Mutating a nanobody against archaeal prefoldin subunit beta

The target is prefoldin subunit beta from Archaea: MSQELPQDIQQKIRNFQVLQQNLQSLNEQKYSLEAQLKEITTAKEFLEKAPGEAKIFKSIGGLMVESAKDKAMVDLKENEEIISTRVKKLDLTIEKTKAKFEEMKNDINSSLKNRMG

The binder, numbered sequentially like the target, starts as this nanobody: QVQLVESGGGLVQPGGSLRLSCAASRSLSYYSIVGWYRQAPGKERESVASHGGLGFTAYADSVKGRFTISRDNAKNTVYLQMNSLKPEDTAVYYCTTRRAGSDEISWGQGTQVTVSS

Predicted starting complex, target first:
């Protein structure tokens, strides 16, 4: 009565589903890193435009600690570089995963067409 | 355009405390730099406190140690806690916001704070 798909096609479908989950996870990681970059950009502009006489503070664990503007800028630029590099590497991984996703999708479709035809 | 509405002003005796609130009509993003200005009768409007990204804040010398700016992004609200109030703090207090990368500042209508015996 009912025919199950061949075992090789069933395994392809399971692998495809895992790949979908991995791609979603990678995109969520990228979104988080991009949000951090946006926060760094905002903080840099805030510090650059702060009046020279203004006292600058940083919240650390609920404590307000006076911060030297120049040191904060250096730290922000270093963090920006680190995070930007992570985004670039993540973009490469996402592109590879997307290519594999499309390849598997086409392979599954071809396998189904051949067996039904 | 974001709309800002201040509240919490009033009459208070010297040495007292007030907490100003500023409700934003739209979500405050990590691109938002928020602040408080004040204008006393016969004086120019001056920056009191501002909050940039990543926990950075800045204060005018006249209020440091007495005033604290904070923000609650979940409630789209900015606060100014004012302690040890002096008659010199009497002014109309304005909430402001600006997106990083823009020169356009959004202003509230102001709330009156009067410190008098």

All structures and outcomes here come from computation, and none reflects a measurement of binding.

What does G55D+F56I+R98N do to the starting design? It is predicted to destabilize the complex greatly, so the start remains the incumbent, the design to beat. In the binder's CDR2, Gly55 forms a backbone hydrogen bond with target Ser59, and Phe56 nestles among target Ala43, Phe46, Leu47, Lys58, Ala72 and Leu76. In CDR3, Arg98 forms a salt bridge with target Glu45. The candidate cannot be placed reliably on the target, and the added charge, lost ring or lost salt bridge could each be responsible.

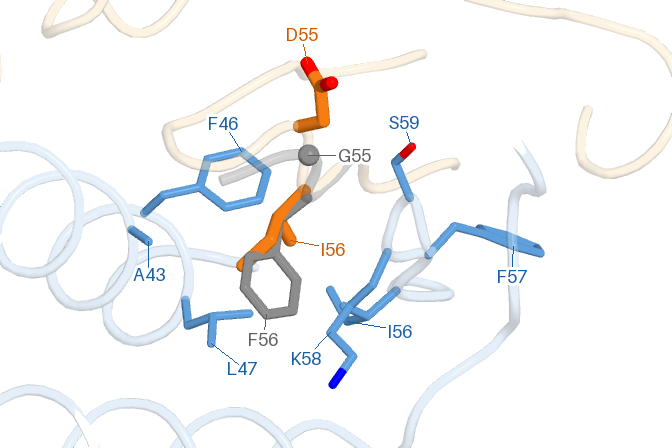
F56I and G55D near target Phe46, Leu47 and Ser59, with old side chains gray, new ones orange and target residues blue. These views use one predicted model apiece and draw its polar contacts as dashes; only those that persist from model to model count as bonds in the text.

How does L54W+G55S fare? This CDR2 pair is predicted to stabilize the complex and becomes the incumbent. Binder Leu54 lay against target Glu39, Ile40 and Ala43, whereas tryptophan keeps Ile40 and reaches Leu76 and Asn79. Binder Ser55 adds packing against target Ser59, and the backbone bonds to target Lys58 and Ser59 persist. Greater surface coverage probably helps, though neither mutation can be credited alone.

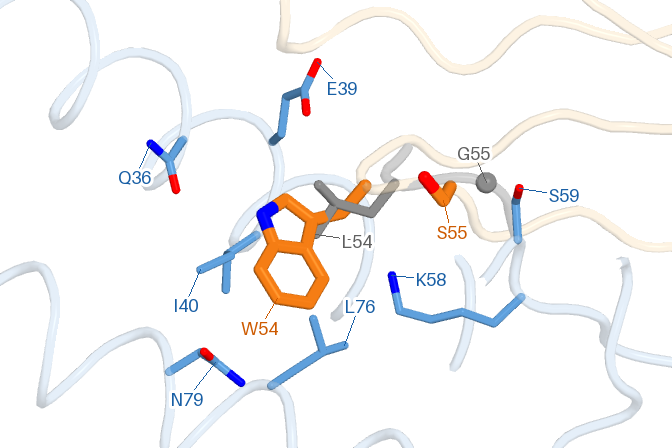
L54W and G55S with target Ile40, Lys58, Ser59, Leu76 and Asn79.

What happens with A58I? It is predicted to be beneficial and is carried forward. Alanine at this CDR2 position only grazed the target, while isoleucine settles against target Phe46, Ala50, Ala54 and Ile56. The larger hydrocarbon side chain appears to fill a nonpolar space between the target's helix and strand.

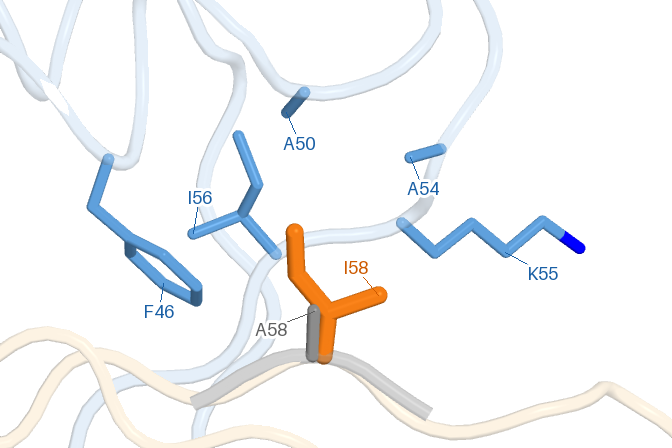
A58I among target Phe46, Ala50, Ala54 and Ile56.

What is the effect of Y31F+H51L? The prediction is neutral, and the incumbent stays. Either ring at CDR1 position 31 rests on target Lys38 and Thr41, suggesting that the tyrosine hydroxyl adds little. At CDR2 position 51, leucine only brushes target Phe46, as histidine did.

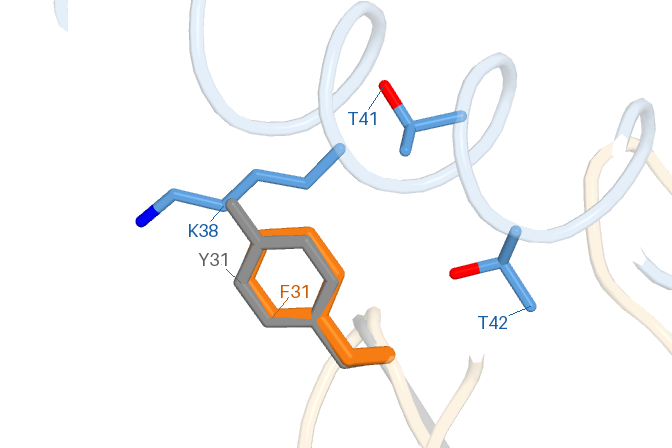
Y31F beside target Lys38, Thr41 and Thr42.

How does H51Y compare with the incumbent? It too is predicted to be neutral and is not kept. The binder's new tyrosine extends toward target Glu39 but makes only glancing contact with it and with Phe46, so the extra bulk seems to achieve little.

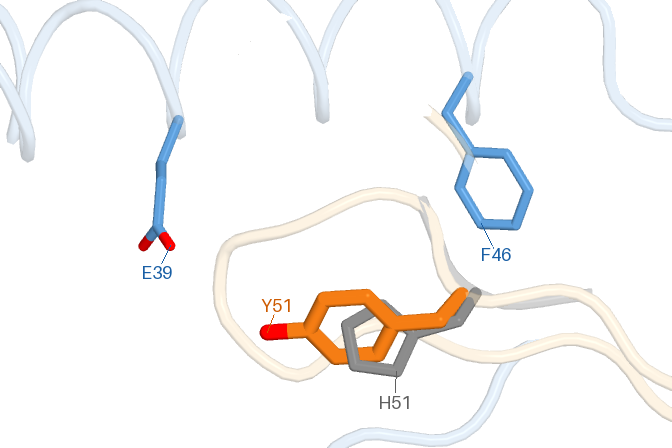
H51Y with target Glu39 and Phe46.

What comes of D103W? This CDR3 mutation is predicted to be strongly deleterious and is rejected. Binder Asp103 forms a salt bridge with target Lys49, which also lies near the binder's positively charged Arg98. No dependable model of the new complex emerges. Losing the acid may leave those positive charges uncompensated, and the bulk of tryptophan may add to the cost.

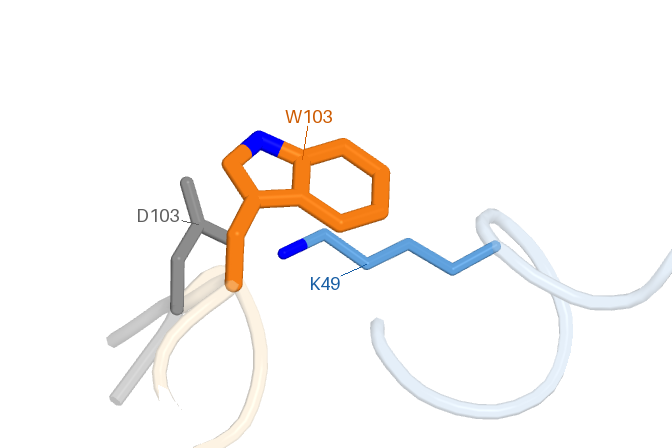
D103W laid onto the earlier design's pose, near target Lys49.

Where does Y31I+S55T+R98G lead? A large destabilization is predicted, and the incumbent stands. The binder gives up the ring that covered target Lys38 and Thr41, gains a branched side chain beside target Ser59, and loses the arginine that paired with target Glu45. With the candidate's placement uncertain, these effects cannot be separated.

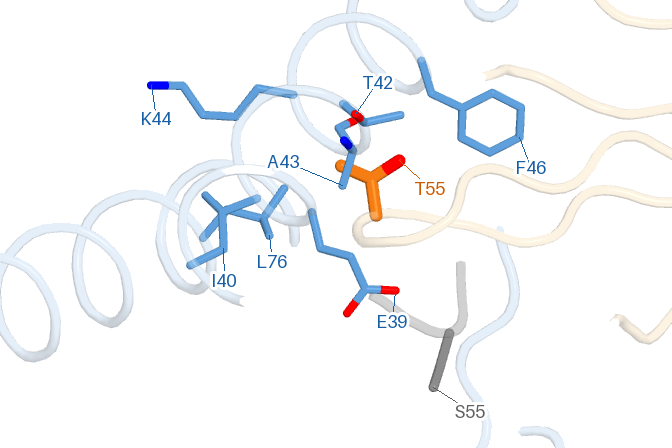
S55T overlaid on the earlier design's pose, with target Glu39, Ile40, Ala43 and Phe46.

What does A100S do? It is predicted to leave stability about the same, so alanine stays. Serine at this CDR3 position keeps the contact with target Thr42 and adds a hydrogen bond to target Glu45. Elsewhere, binder Trp54 gains a backbone bond to target Glu39, while binder Tyr31 leaves target Thr41. The new bonds may do little more than replace bonds to water.

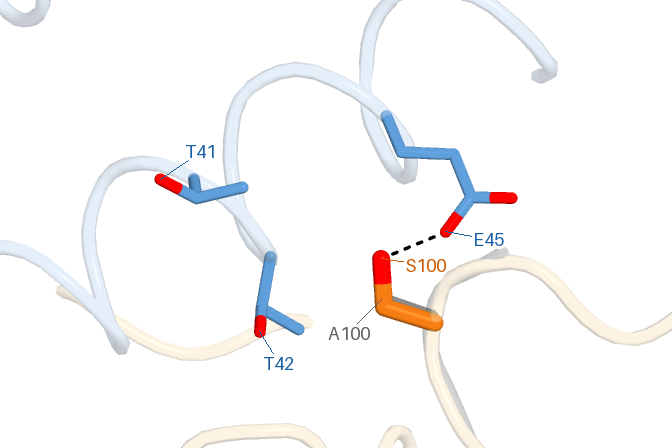
A100S next to target Thr41, Thr42 and Glu45.

How does the complex respond to S32T+G52F+T57I? The set is predicted to be highly deleterious and is dropped. In the incumbent, binder Ser32 skims target Thr42, Gly52 bonds backbone to backbone with target Ala43, and Thr57 does likewise with target Phe57. A phenyl ring may not fit where glycine approaches the helix so closely, but there is no trustworthy structure of this triple mutant to confirm it.

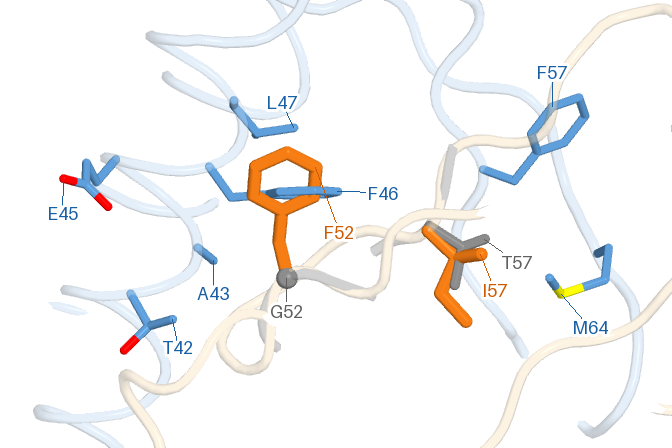
T57I and G52F placed on the earlier design's pose, with target Ala43, Phe46, Phe57 and Met64.

What about S32Q+W54S+A100N? These mutations are predicted to destabilize the complex severely, and none is kept. Binder Ser54 hardly reaches the target, where tryptophan covered target Gln36, Ile40, Leu76 and Asn79. Binder Gln32 stays peripheral, and Asn100 spreads over target Thr41, Thr42 and Glu45, but the CDR1 residues Tyr30 and Tyr31 lose packing. The losses span two loops and cannot be assigned to one mutation.

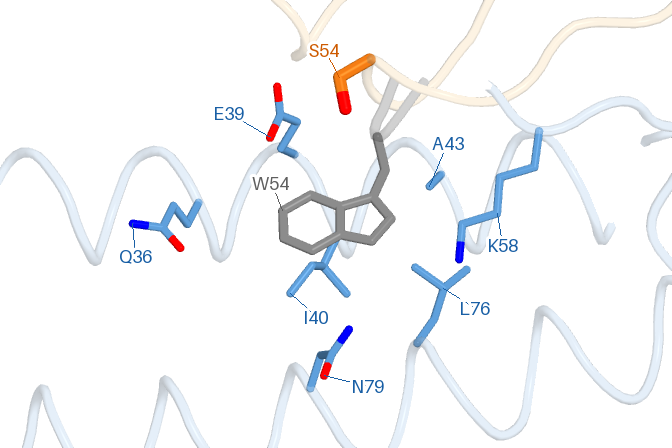
W54S with target Gln36, Glu39, Ile40, Leu76 and Asn79.

What follows from G53Y? It is predicted to be very deleterious, leaving the incumbent in place. Binder Gly53, in CDR2, lightly contacts target Glu39 and Ala43. The candidate has no well-defined binding arrangement, perhaps because tyrosine lacks room against the helix or because the loop needs a backbone shape that glycine adopts easily.

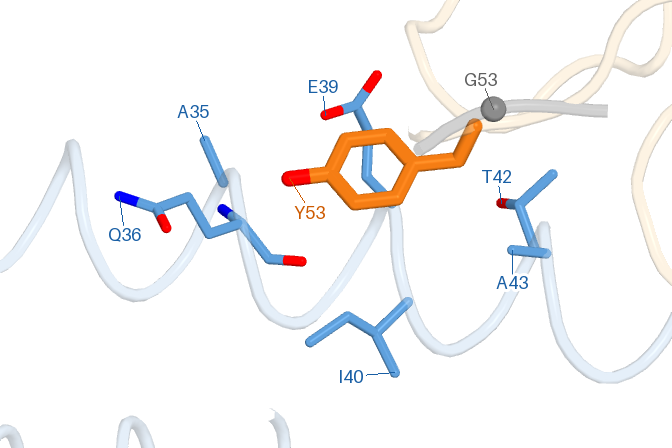
G53Y superposed on the earlier design's pose, near target Glu39 and Ala43.

How does W54G+I58A+A100G turn out? The complex is predicted to be much less stable, and the candidate is discarded. Every mutation shortens a binder side chain: Gly54 has no consistent contact, Ala58 keeps only target Phe46, and Gly100 no longer rests on target Thr42. Binder Tyr30 also loses its hold on target Lys38 and Thr42. New contacts with target Lys55 apparently cannot make up for so much lost packing.

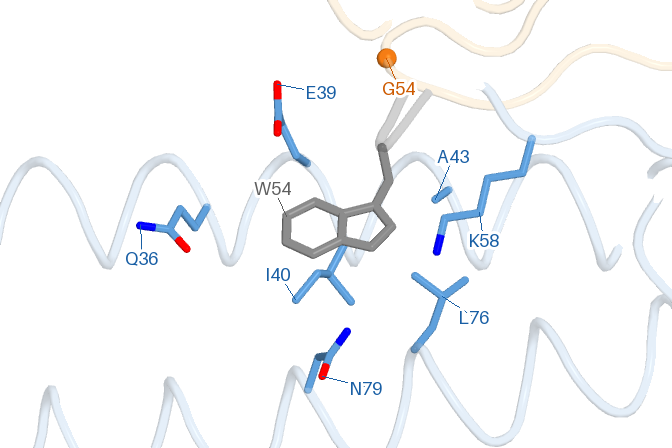
W54G with target Gln36, Ile40, Leu76 and Asn79.

What is the result of H51Y+F56Y+T57Y? Together they are predicted to stabilize the complex, making this the new incumbent. Binder Tyr51 now hydrogen-bonds to target Glu39. Binder Tyr56 gives up target Ala43, Phe46 and Ile56, but stays against Leu47, Lys58, Ala72 and Leu76 and bonds to Asp75. Binder Tyr57 retains the backbone bond to target Phe57 and the contact with Met64, and adds Ser59.

Tyrosine plausibly suits this nonpolar surface bordered by acids, since it offers both a ring and a hydrogen bond donor. H51Y alone was neutral, so the gain seems to need at least one of the other mutations.

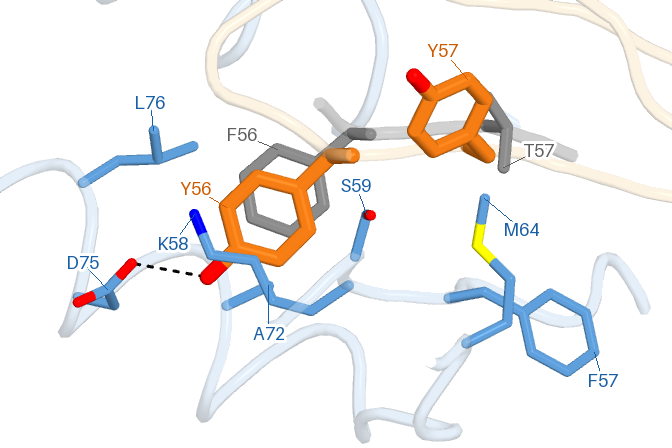
F56Y and T57Y with target Phe57, Ser59, Met64, Asp75 and Leu76.

What does W54S do on its own? It is predicted to be neutral, and tryptophan is retained. Serine forfeits broad packing across the target's helices, but keeps the backbone bond to target Lys58 and adds a hydrogen bond to the backbone of target Ile40. Binder Tyr51 and Tyr56 also lose their hydrogen bonds. The contacts do not explain why this costs so little, and the result cautions against blaming W54S alone for the earlier triple mutant.

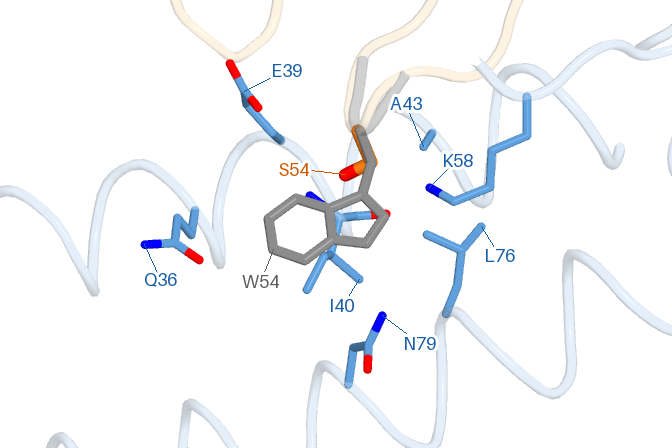
W54S near target Glu39, Ile40, Lys58 and Leu76.

How does G52S+W54M+Y56W perform? It is predicted to destabilize the complex sharply and is set aside. Binder Ser52 touches target Phe46 in place of glycine's backbone bond to Ala43, and binder Met54 contacts only target Glu39 and Thr42, without the bond to Lys58. Binder Trp56 packs widely, yet Tyr30 trades target Ala35, Lys38 and Thr42 for a bond to Glu39. The combination may shift how the nanobody sits.

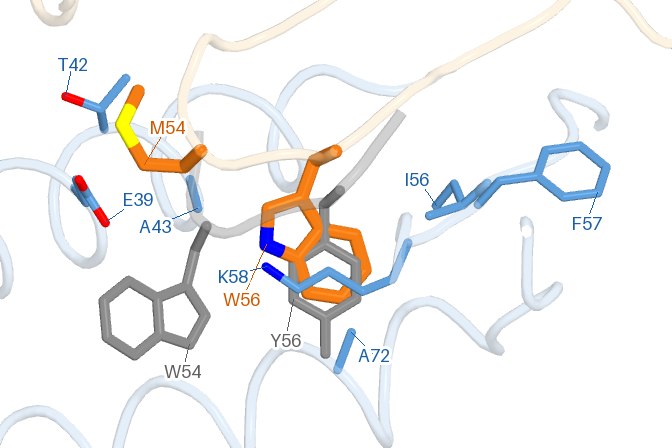
Y56W and W54M with target Glu39, Thr42, Ile56, Lys58 and Ala72.

What does I33Y+Y57W+D103W bring? A strongly deleterious effect is predicted, so the incumbent holds. In CDR1, Tyr33 keeps target Phe46 but loses Thr42, and binder Tyr30 loses its helix contacts. Binder Trp57 preserves the backbone pairing but leaves target Ser59. Binder Trp103 finds no lasting partner to replace the salt bridge with target Lys49. D103W was already damaging alone and probably contributes here.

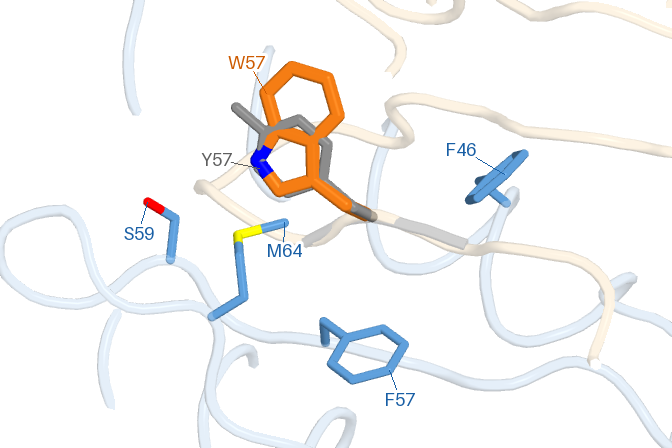
Y57W with target Phe46, Phe57, Ser59 and Met64.

What happens with Y31K+Y59D? The pair is predicted to destabilize the complex greatly and is not adopted. In the incumbent, binder Tyr31 lies along target Lys38, and binder Tyr59 against target Phe57. The candidate cannot be positioned with confidence, but a lysine beside another lysine and an acid against an aromatic ring are both plausible penalties.

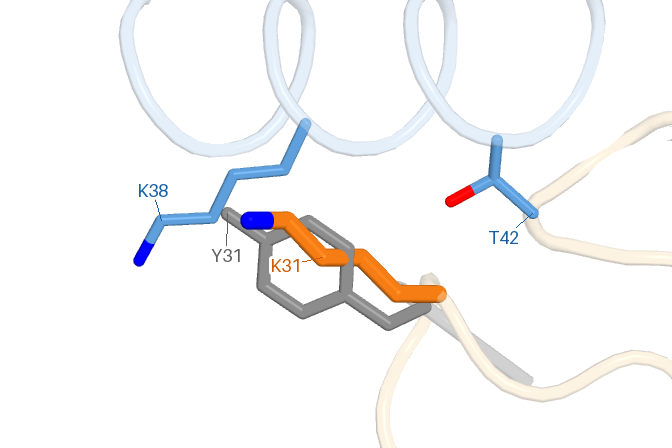
Y31K laid onto the earlier design's pose, beside target Lys38 and Thr42.

Which design comes out best overall? It carries H51Y+L54W+G55S+F56Y+T57Y+A58I, all in CDR2. Its interface is modelled with confidence, and its complex is predicted to be far more stable than that of the starting design.

Its sequence is: QVQLVESGGGLVQPGGSLRLSCAASRSLSYYSIVGWYRQAPGKERESVASYGGWSYYIYADSVKGRFTISRDNAKNTVYLQMNSLKPEDTAVYYCTTRRAGSDEISWGQGTQVTVSS

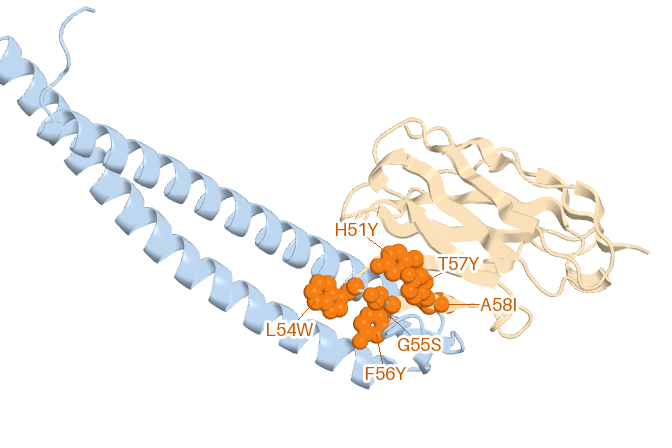
The whole final complex, with the target pale blue, the binder pale orange and the side chains that differ from the start as orange spheres.

What does this target want from a binder? The predictions favor a CDR2 that pairs its backbone with the target strand from Phe57 to Ser59 while its side chains cover the neighboring helices. The clearest single gain is isoleucine at binder position 58, against the nonpolar patch around target Phe46. Tyrosines at binder positions 51, 56 and 57 are favored as a group, combining packing with hydrogen bonds to target Glu39 and Asp75. Binder Trp54 with Ser55 is also favored, although serine at 54 does about as well in the final design.

Around this core, the predictions favor keeping the binder's aromatic rings at 30 and 31 against target Lys38, Ile33 against target Thr42 and Phe46, and Tyr59 against target Phe57. They also favor an acid at binder position 103 for target Lys49 and arginine at 98 for target Glu45. Of these, only the importance of Asp103 is supported by a single mutation. Alanine and serine serve about equally at binder position 100.

The predictions disfavor bulk at binder Gly53 and, on the evidence of combined mutations, replacing Gly52, putting charges in place of the contacting rings, or trimming several packed side chains at once.